Target, a DUF4288 domain-containing protein from Rhodococcus: MTQHPTRDQPYFGIAIFELGKNDGVGCFYREDCYLIWAGDPAEAQSKFERKAGEQEYPLGAIDDQSYVKLAHLVDLAPVSDAVHTGTADLYSRHFSNIAAYRTFETLLGGDSIL

Starting antibody Fv: VH: EVQLQQSGPVLVKPGASVKISCKASGYDFTLFSIHWVRQSNGKSLEWIGRISPNYGYTSYKHNFKDKASLTVDKSSSTAYMELHSLTSEDSAVYYCARSAGSYWGQGTTLTVSS VL: QAVVTQESALTTSPGETVTLTCRSSTGAVTTDNSANWVQEKPDHLFTGLIAGTSNRRPGVPARFSGSLIGDKAALTITGAQTEDEAIYFCALWEDNEDVFGGGTKLTVL

Predicted starting complex, target first:
Amino acid sequence: MTQHPTRDQPYFGIAIFELGKNDGVGCFYREDCYLIWAGDPAEAQSKFERKAGEQEYPLGAIDDQSYVKLAHLVDLAPVSDAVHTGTADLYSRHFSNIAAYRTFETLLGGDSIL
Amino acid sequence: EVQLQQSGPVLVKPGASVKISCKASGYDFTLFSIHWVRQSNGKSLEWIGRISPNYGYTSYKHNFKDKASLTVDKSSSTAYMELHSLTSEDSAVYYCARSAGSYWGQGTTLTVSS
Amino acid sequence: QAVVTQESALTTSPGETVTLTCRSSTGAVTTDNSANWVQEKPDHLFTGLIAGTSNRRPGVPARFSGSLIGDKAALTITGAQTEDEAIYFCALWEDNEDVFGGGTKLTVL
């Protein structure tokens, strides 16, 4: 199912979800990244919101106490590279504090006790 | 809890315009589009359009492009639909609904009578 | 323009399994159509049941499930209850618009 209208272009979307239980133990967060095909930014935004909203799980869908709740729509940006070839730049962002990033990112030895 | 509270019933004469409000609460208003739908003669639902609150992007069903205008006020978490050049065929119950289909307003009855 | 078609009426009994369908005039329904199912109860009470083809919405009883069956979207009520007597609409995402079906009146006797 890779068929897209010939005018569609890819967008990269980032959403944050809160994953928790009603037992008061605390929660975790999940970052999702989406590839979204749309003909213009307005359509892309609509698809992004629909996709992210559909990921919410009601209480009782997994067990009686678990939930998934949309917390943030972080960004939605066009992808200029051809996605169906060998490599493609999907997303870039800038930041100024590499030490904070290393503390956050567990794959770089950071702390994930959040 | 998520709620969509709509403005009250409206009785107007043909040719008038009306503005219907939809106040959202219980969630971050900027995360989800607001859809507008009408129900005529008690059965058929017609999708009118949607608005993305964060950027104000709108999309309209073709036959409503000249009939409806959608706006939002982020500071009050309220979506608006203005209906123009009303005729008796526009008499219906009008609903707002949050994207992903979960939450609907209580409806606003519009009566256009000469 | 897409036309979305549903059964006009179905009758079932408490405890029975019933399946409502939603067909598109433009072709087979896929997950790209992001099928939504909405319940209308008396006094214009609308409740979203299913979004994204199969994602049951918060607070919706587990007896409701959504799927694709053949070329159609489907809403299945497993063990229907008398309070499930309602009108059920589907909506399909087509060409950057949402298109509603005509609704299925479900009677539970």
């Amino acid at each position: 199912m890779t068929q897209h209208p010939t005018r569609d272009q890819p967008y990269f979307g980032i959403a944050i979800f809160e994953l928790g239980k009603n037992d008061g133990v605390g929660c975790f967060y999940r970052e999702d990244c989406y590839l979204i095909w749309a003909g213009d930014p307005a359509e892309a935004q609509s698809k992004f919101e629909r996709k992210a909203g559909e990921q919410e799980y009601p209480l009782g869908a997994i067990d009686d106490q678990s939930y998934v709740k949309l917390a943030h729509l972080v960004d939605l940006a066009p992808v200029s590279d051809a996605v169906h070839t060998g490599t493609a730049d999907l997303y870039s962002r800038h930041f100024s504090n590499i030490a904070a990033y290393r503390t956050f990112e567990t794959l770089l030895g950071g702390d994930s006790i959040l | 809890e998520v709620q969509l509270q709509q403005s009250g019933p409206v009785l107007v004469k043909p040719g008038a315009s009306v503005k219907i409000s939809c106040k959202a609460s219980g969630y971050d208003f900027t995360l989800f589009s607001i859809h507008w739908v009408r129900q005529s003669n008690g059965k058929s639902l017609e999708w009118i359009g949607r608005i993305s609150p964060n950027y104000g992007y709108t999309s309209y069903k073709h036959n409503f492009k000249d009939k409806a205008s959608l706006t939002v006020d982020k500071s009050s978490s309220t979506a608006y639909m203005e209906l123009h050049s009303l005729t008796s065929e526009d008499s219906a119950v009008y609903y707002c609904a949050r994207s992903a289909g979960s939450y609907w307003g209580q409806g606003t009855t519009l009566t256009v009578s000469s | 323009q897409a036309v979305v078609t549903q059964e006009s009426a179905l009758t079932t009994s408490p405890g029975e399994t019933v399946t409502l369908t939603c067909r598109s005039s433009t072709g087979a329904v896929t997950t790209d159509n992001s099928a939504n199912w909405v319940q209308e109860k008396p006094d214009h009470l609308f409740t979203g049941l299913i979004a994204g083809t199969s994602n049951r919405r918060p607070g919706v009883p587990a007896r409701f499930s959504g799927s694709l069956i053949g070329d159609k979207a489907a809403l299945t009520i497993t063990g229907a209850q008398t309070e499930d007597e309602a009108i059920y609409f589907c909506a399909l995402w087509e060409d950057n618009e949402d298109v509603f079906g005509g609704g299925t009146k479900l009677t539970v006797l």

The site centers on a helical stretch of the target from P41 to E54, with strand residues between L70 and L76 and a few loop residues nearby. Antibody residues carry a VH or VL label and are numbered sequentially along each chain; unlabeled residues are the target's. All structures and binding effects here are computed, and none has been measured. Each mutant is built on, and compared with, the best design so far, called the baseline.

VH R50->F is predicted to impair binding. The CDR-H2 arginine hydrogen-bonds to S46 and rests against it, whereas the mutant cannot be placed reliably on the target. Phenylalanine has no hydrogen-bond donor, which probably suits this polar patch poorly.

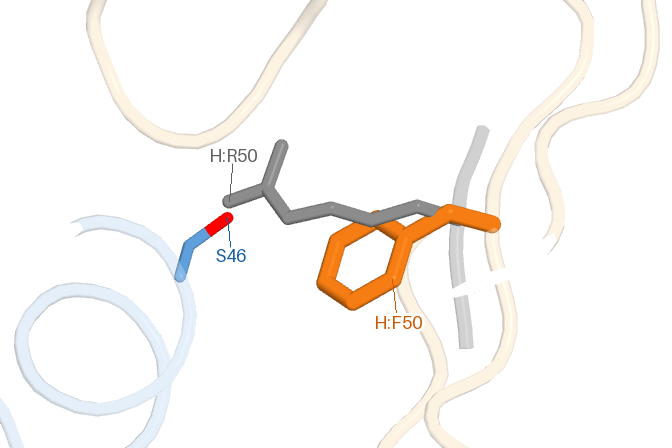
VH R50->F beside target S46, with the old side chain in gray, the new one in orange and the target in blue. Dashes in these pictures mark polar contacts in a single prediction; the text follows the consensus of the predictions, so the two can differ.

VH Y55->F ranks higher and becomes the baseline. Both rings lie against Q45, but the neighbors rearrange: VH R50 and VH S52 trade hydrogen bonds with S46 and E49 for bonds to Q45, and VH R50 also reaches the A42 backbone. With nonpolar F48, L73 and L76 close by, a ring without a hydroxyl may settle in more easily.

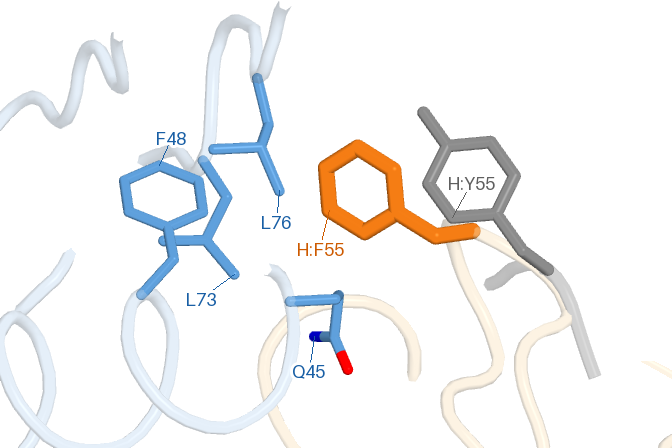
VH Y55->F with target Q45, F48, L73 and L76.

VL S34->L/N96->R is expected to be a much weaker binder. The serine's hydrogen bond to E54 and the asparagine's contact with E43 give way to an uncertain pose. Both replacements are larger and could crowd the helix, but their effects cannot be separated.

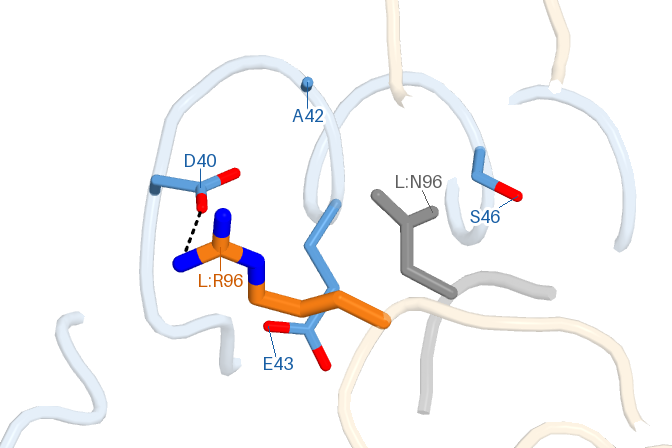
VL N96->R with target D40, A42, E43 and S46.

VH L31->Y ranks lower. Leucine in CDR-H1 lies along L70, A71 and H72; tyrosine hydrogen-bonds to H72 and touches L73 but leaves L70 and A71. VH R50 and VH S52 also return to their original partners. The new polar contact apparently does not repay the lost packing and the rearrangement.

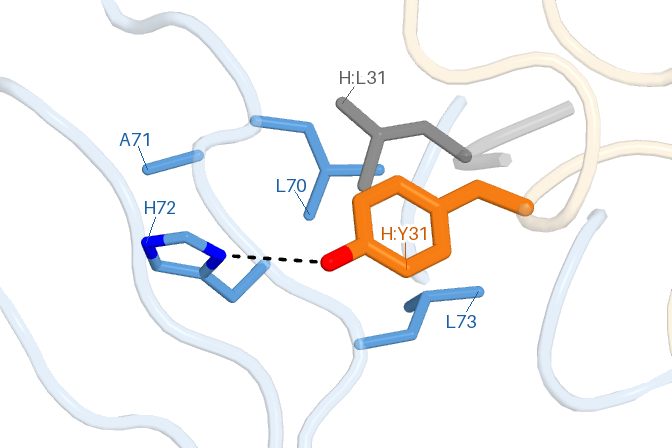
VH L31->Y with target L70, A71, H72 and L73.

VH A100->P leaves predicted binding about the same, so alanine stays. Neither residue makes lasting contact with the target, which may explain why this CDR-H3 position tolerates a rigid proline.

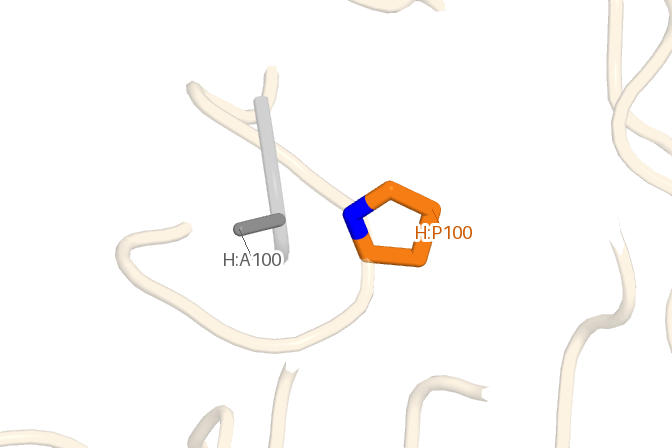
VH A100->P, with the old binder overlaid on the new pose and no target residue near enough to draw.

VL G52->Y/D95->R is predicted to improve binding, and both mutations join the baseline. Glycine only grazes E54, while tyrosine spreads over R50, G53 and E54, although VL S34 loses its bond to E54. G53 has no side chain, leaving a flat spot that plausibly suits a ring. Neither residue at VL 95 holds a steady contact here, though positive charge may complement the acidic surroundings. The gain belongs to the pair.

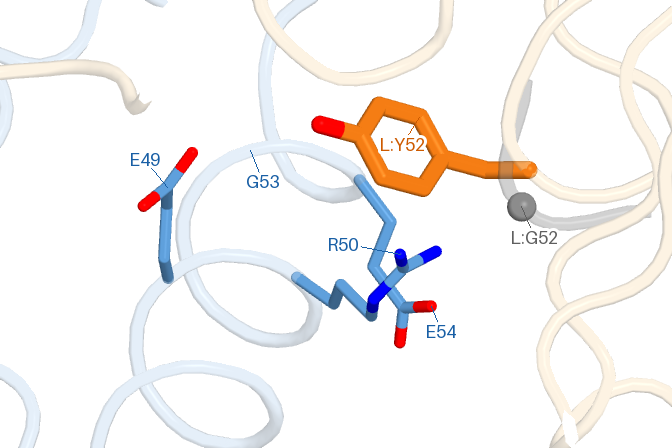
VL G52->Y with target E49, R50, G53 and E54.

With VH Y57->I, the design is expected to bind more weakly. Tyrosine covers P41, A42 and Q45 at the start of the helix, and the shorter, branched isoleucine misses P41. VH R50 also loses its bond to Q45, and VH F55 loses contacts it makes in the baseline with F48 and L73.

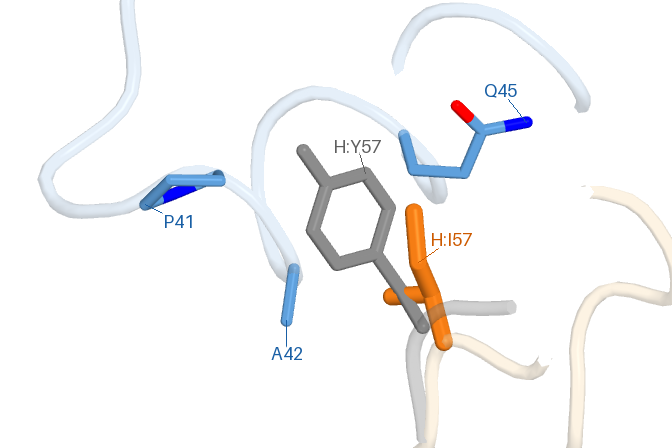
VH Y57->I with target P41, A42 and Q45.

VL Y52->F ranks level with the baseline, and tyrosine is retained. Phenylalanine covers the same R50, G53 and E54, suggesting that the ring matters more than its hydroxyl. A hydrogen bond from VH S99 to E49 disappears at no evident cost.

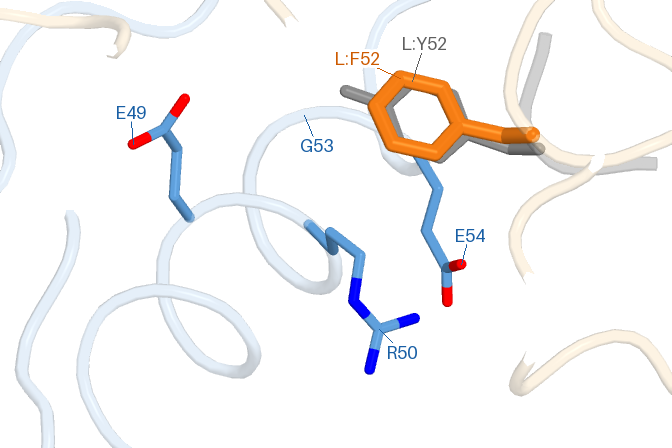
VL Y52->F with target E49, R50, G53 and E54.

VL S34->E ranks far lower. Serine now just brushes the target's R50, and glutamate leaves the model without a dependable pose, despite a charge that could pair with that arginine. Together with the earlier leucine-containing mutant, this suggests little room at this CDR-L1 position.

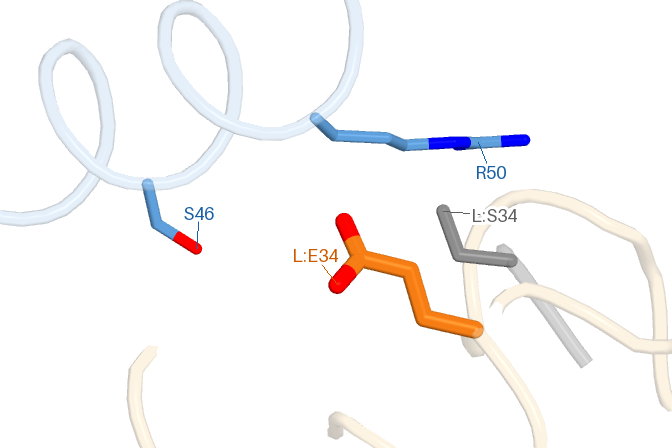
VL S34->E with target S46 and R50.

For VH Y57->M, the prediction is impaired binding. Methionine reaches P41, A42 and Q45 just as tyrosine does, yet VH R50 gives up Q45 for a salt bridge with E49, and VH F55 leaves L76. Both nonaromatic replacements disturb the same neighbors, so the ring may help hold CDR-H2 in position.

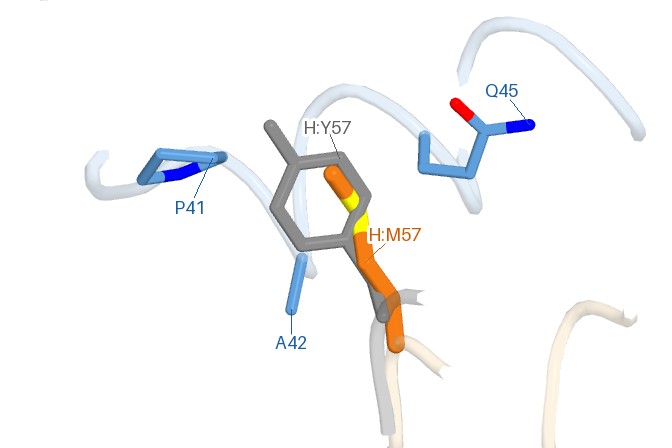
VH Y57->M with target P41, A42 and Q45.

VL W93->L is expected to give a weaker binder. The CDR-L3 tryptophan spans E43, S46, K47 and R50, while leucine touches only R50. VH R50 loses its bonds to A42 and Q45 too, and new bonds from VL N96 to D40 and the E43 backbone do not compensate. Leucine seems too small to bridge successive helical turns.

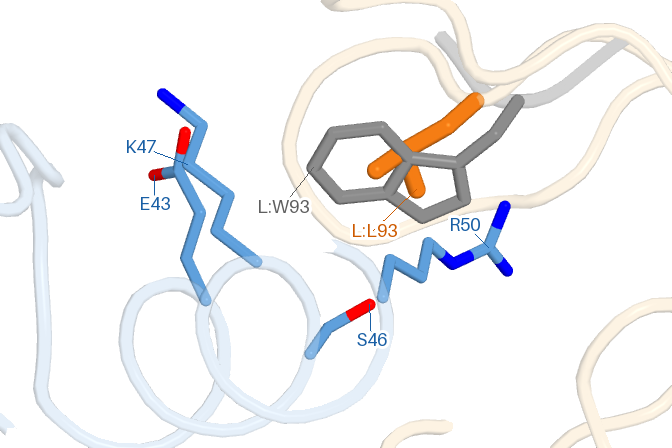
VL W93->L with target E43, S46, K47 and R50.

VH F55->Y/S99->Q ranks lower. In this baseline phenylalanine nestles against Q45, F48, L73 and L76, of which tyrosine keeps only Q45. Glutamine replaces serine's hydrogen bond to E49 with packing against the target's R50. The result agrees with the earlier preference for VH F55, though glutamine may contribute.

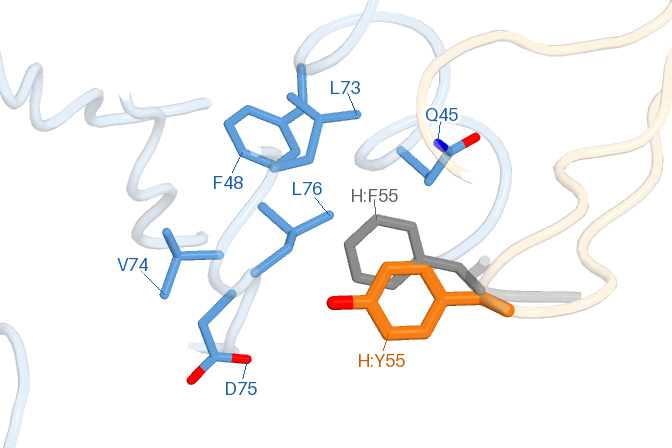
VH F55->Y with target Q45, F48, L73, V74, D75 and L76.

VH S52->E is predicted to impair binding severely. Serine sits against Q45 and hydrogen-bonds to it; with glutamate, no convincing pose emerges. The longer side chain probably crowds this spot, and its charge may also repel nearby E49.

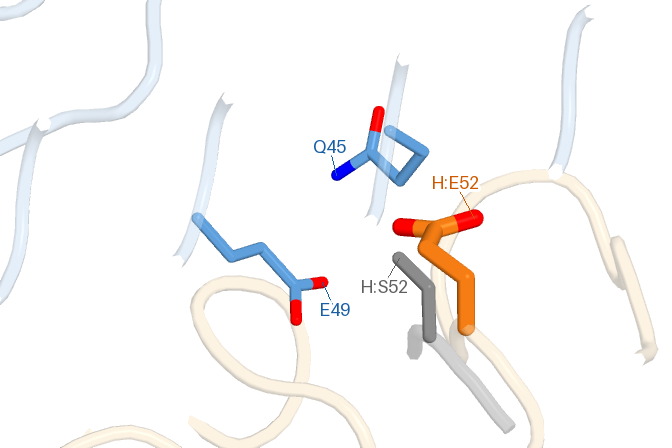
VH S52->E with target Q45 and E49.

VH S99->L is expected to be a stronger binder and is carried forward. Serine's hydrogen bond to E49 is lost, and leucine makes no steady target contact, so its own contacts do not explain the gain. The effect may be indirect: VH F32 now touches G53, VL S34 hydrogen-bonds to the target's R50, and VL R95 forms a salt bridge with D8.

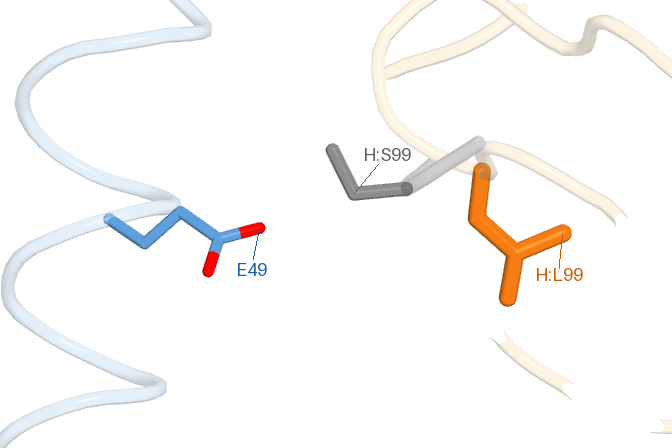
VH S99->L with target E49.

VH S33->L/VL R95->G ranks far lower. Serine hydrogen-bonds to E49 through both backbone and side chain, whereas leucine merely leans on it. Arginine's salt bridges with D8 and E43 vanish, leaving glycine grazing K47. The pose shifts, and VH R50 loses A42 and Q45. Either mutation could be responsible, since each removes polar contacts with acidic residues.

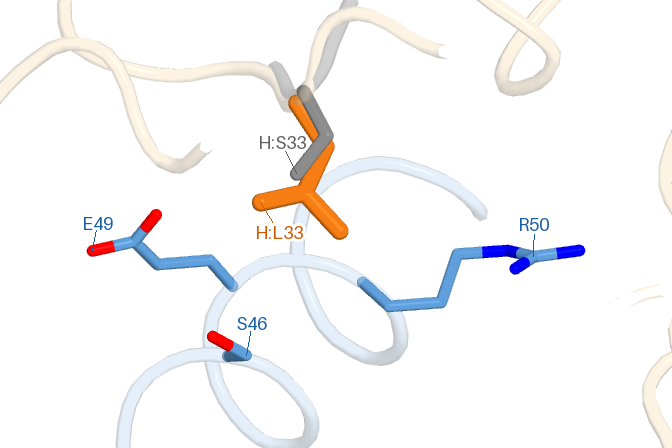
VH S33->L with target S46, E49 and R50, the old binder overlaid on the new pose.

VH S52->H/VL Y52->R is predicted to weaken binding greatly. Histidine preserves serine's contacts with Q45, but arginine keeps only E54 of the patch tyrosine covers. The bond from VL N55 to the E54 backbone and the VL R95 salt bridge with D8 also go. Loss of the ring and repulsion by the target's R50 are plausible causes, as is histidine's bulk.

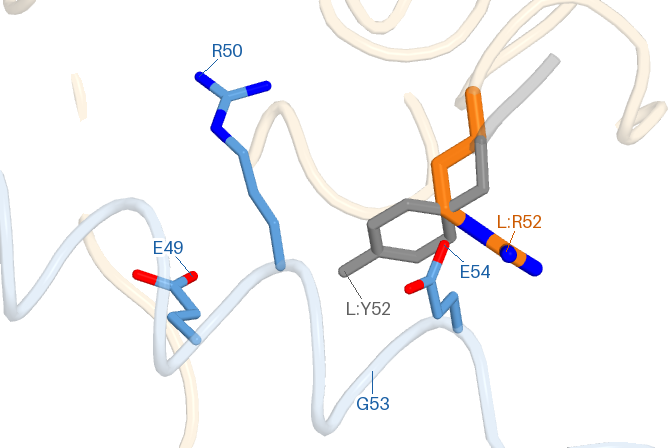
VL Y52->R with target E49, R50, G53 and E54.

The best design carries VH Y55->F/S99->L and VL G52->Y/D95->R. It ranks far higher than the starting antibody, and its interface is modelled with confidence.

Final sequence: VH: EVQLQQSGPVLVKPGASVKISCKASGYDFTLFSIHWVRQSNGKSLEWIGRISPNFGYTSYKHNFKDKASLTVDKSSSTAYMELHSLTSEDSAVYYCARLAGSYWGQGTTLTVSS VL: QAVVTQESALTTSPGETVTLTCRSSTGAVTTDNSANWVQEKPDHLFTGLIAYTSNRRPGVPARFSGSLIGDKAALTITGAQTEDEAIYFCALWERNEDVFGGGTKLTVL

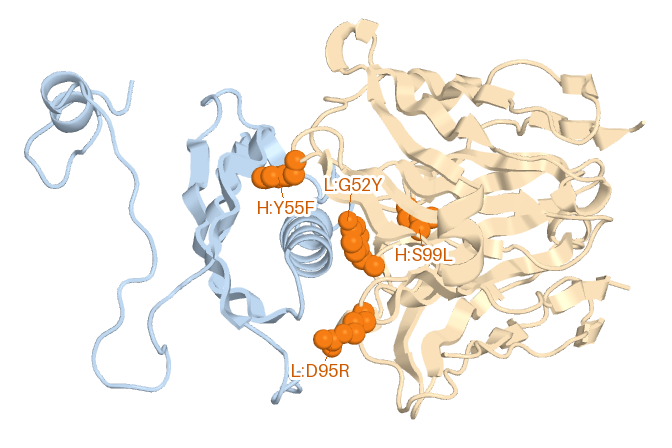
The final complex, with the target in pale blue, the antibody in pale orange and the side chains that differ from the start as orange spheres.

For this target, the predictions favor aromatic side chains along the helix: VH Y57 over P41, A42 and Q45, VL W93 across E43 to R50, and tyrosine or phenylalanine at VL 52 over G53. At the strand, they favor VH F55 in the nonpolar patch of F48, L73 and L76, and VH L31 against L70 and H72.

Among the polar contacts, they favor VH R50 bonding to A42 and Q45, with small serines at VH 52 and VL 34 facing Q45 and the target's R50. VH S33 at E49 and VL R95 near D8 and E43 also look worth keeping, though each is tested only in combination. Leucine is preferred to serine at VH 99, probably for indirect reasons. The predictions argue against enlarging the interface serines or replacing the rings with nonaromatic side chains, and against trading established packing for an extra hydrogen bond.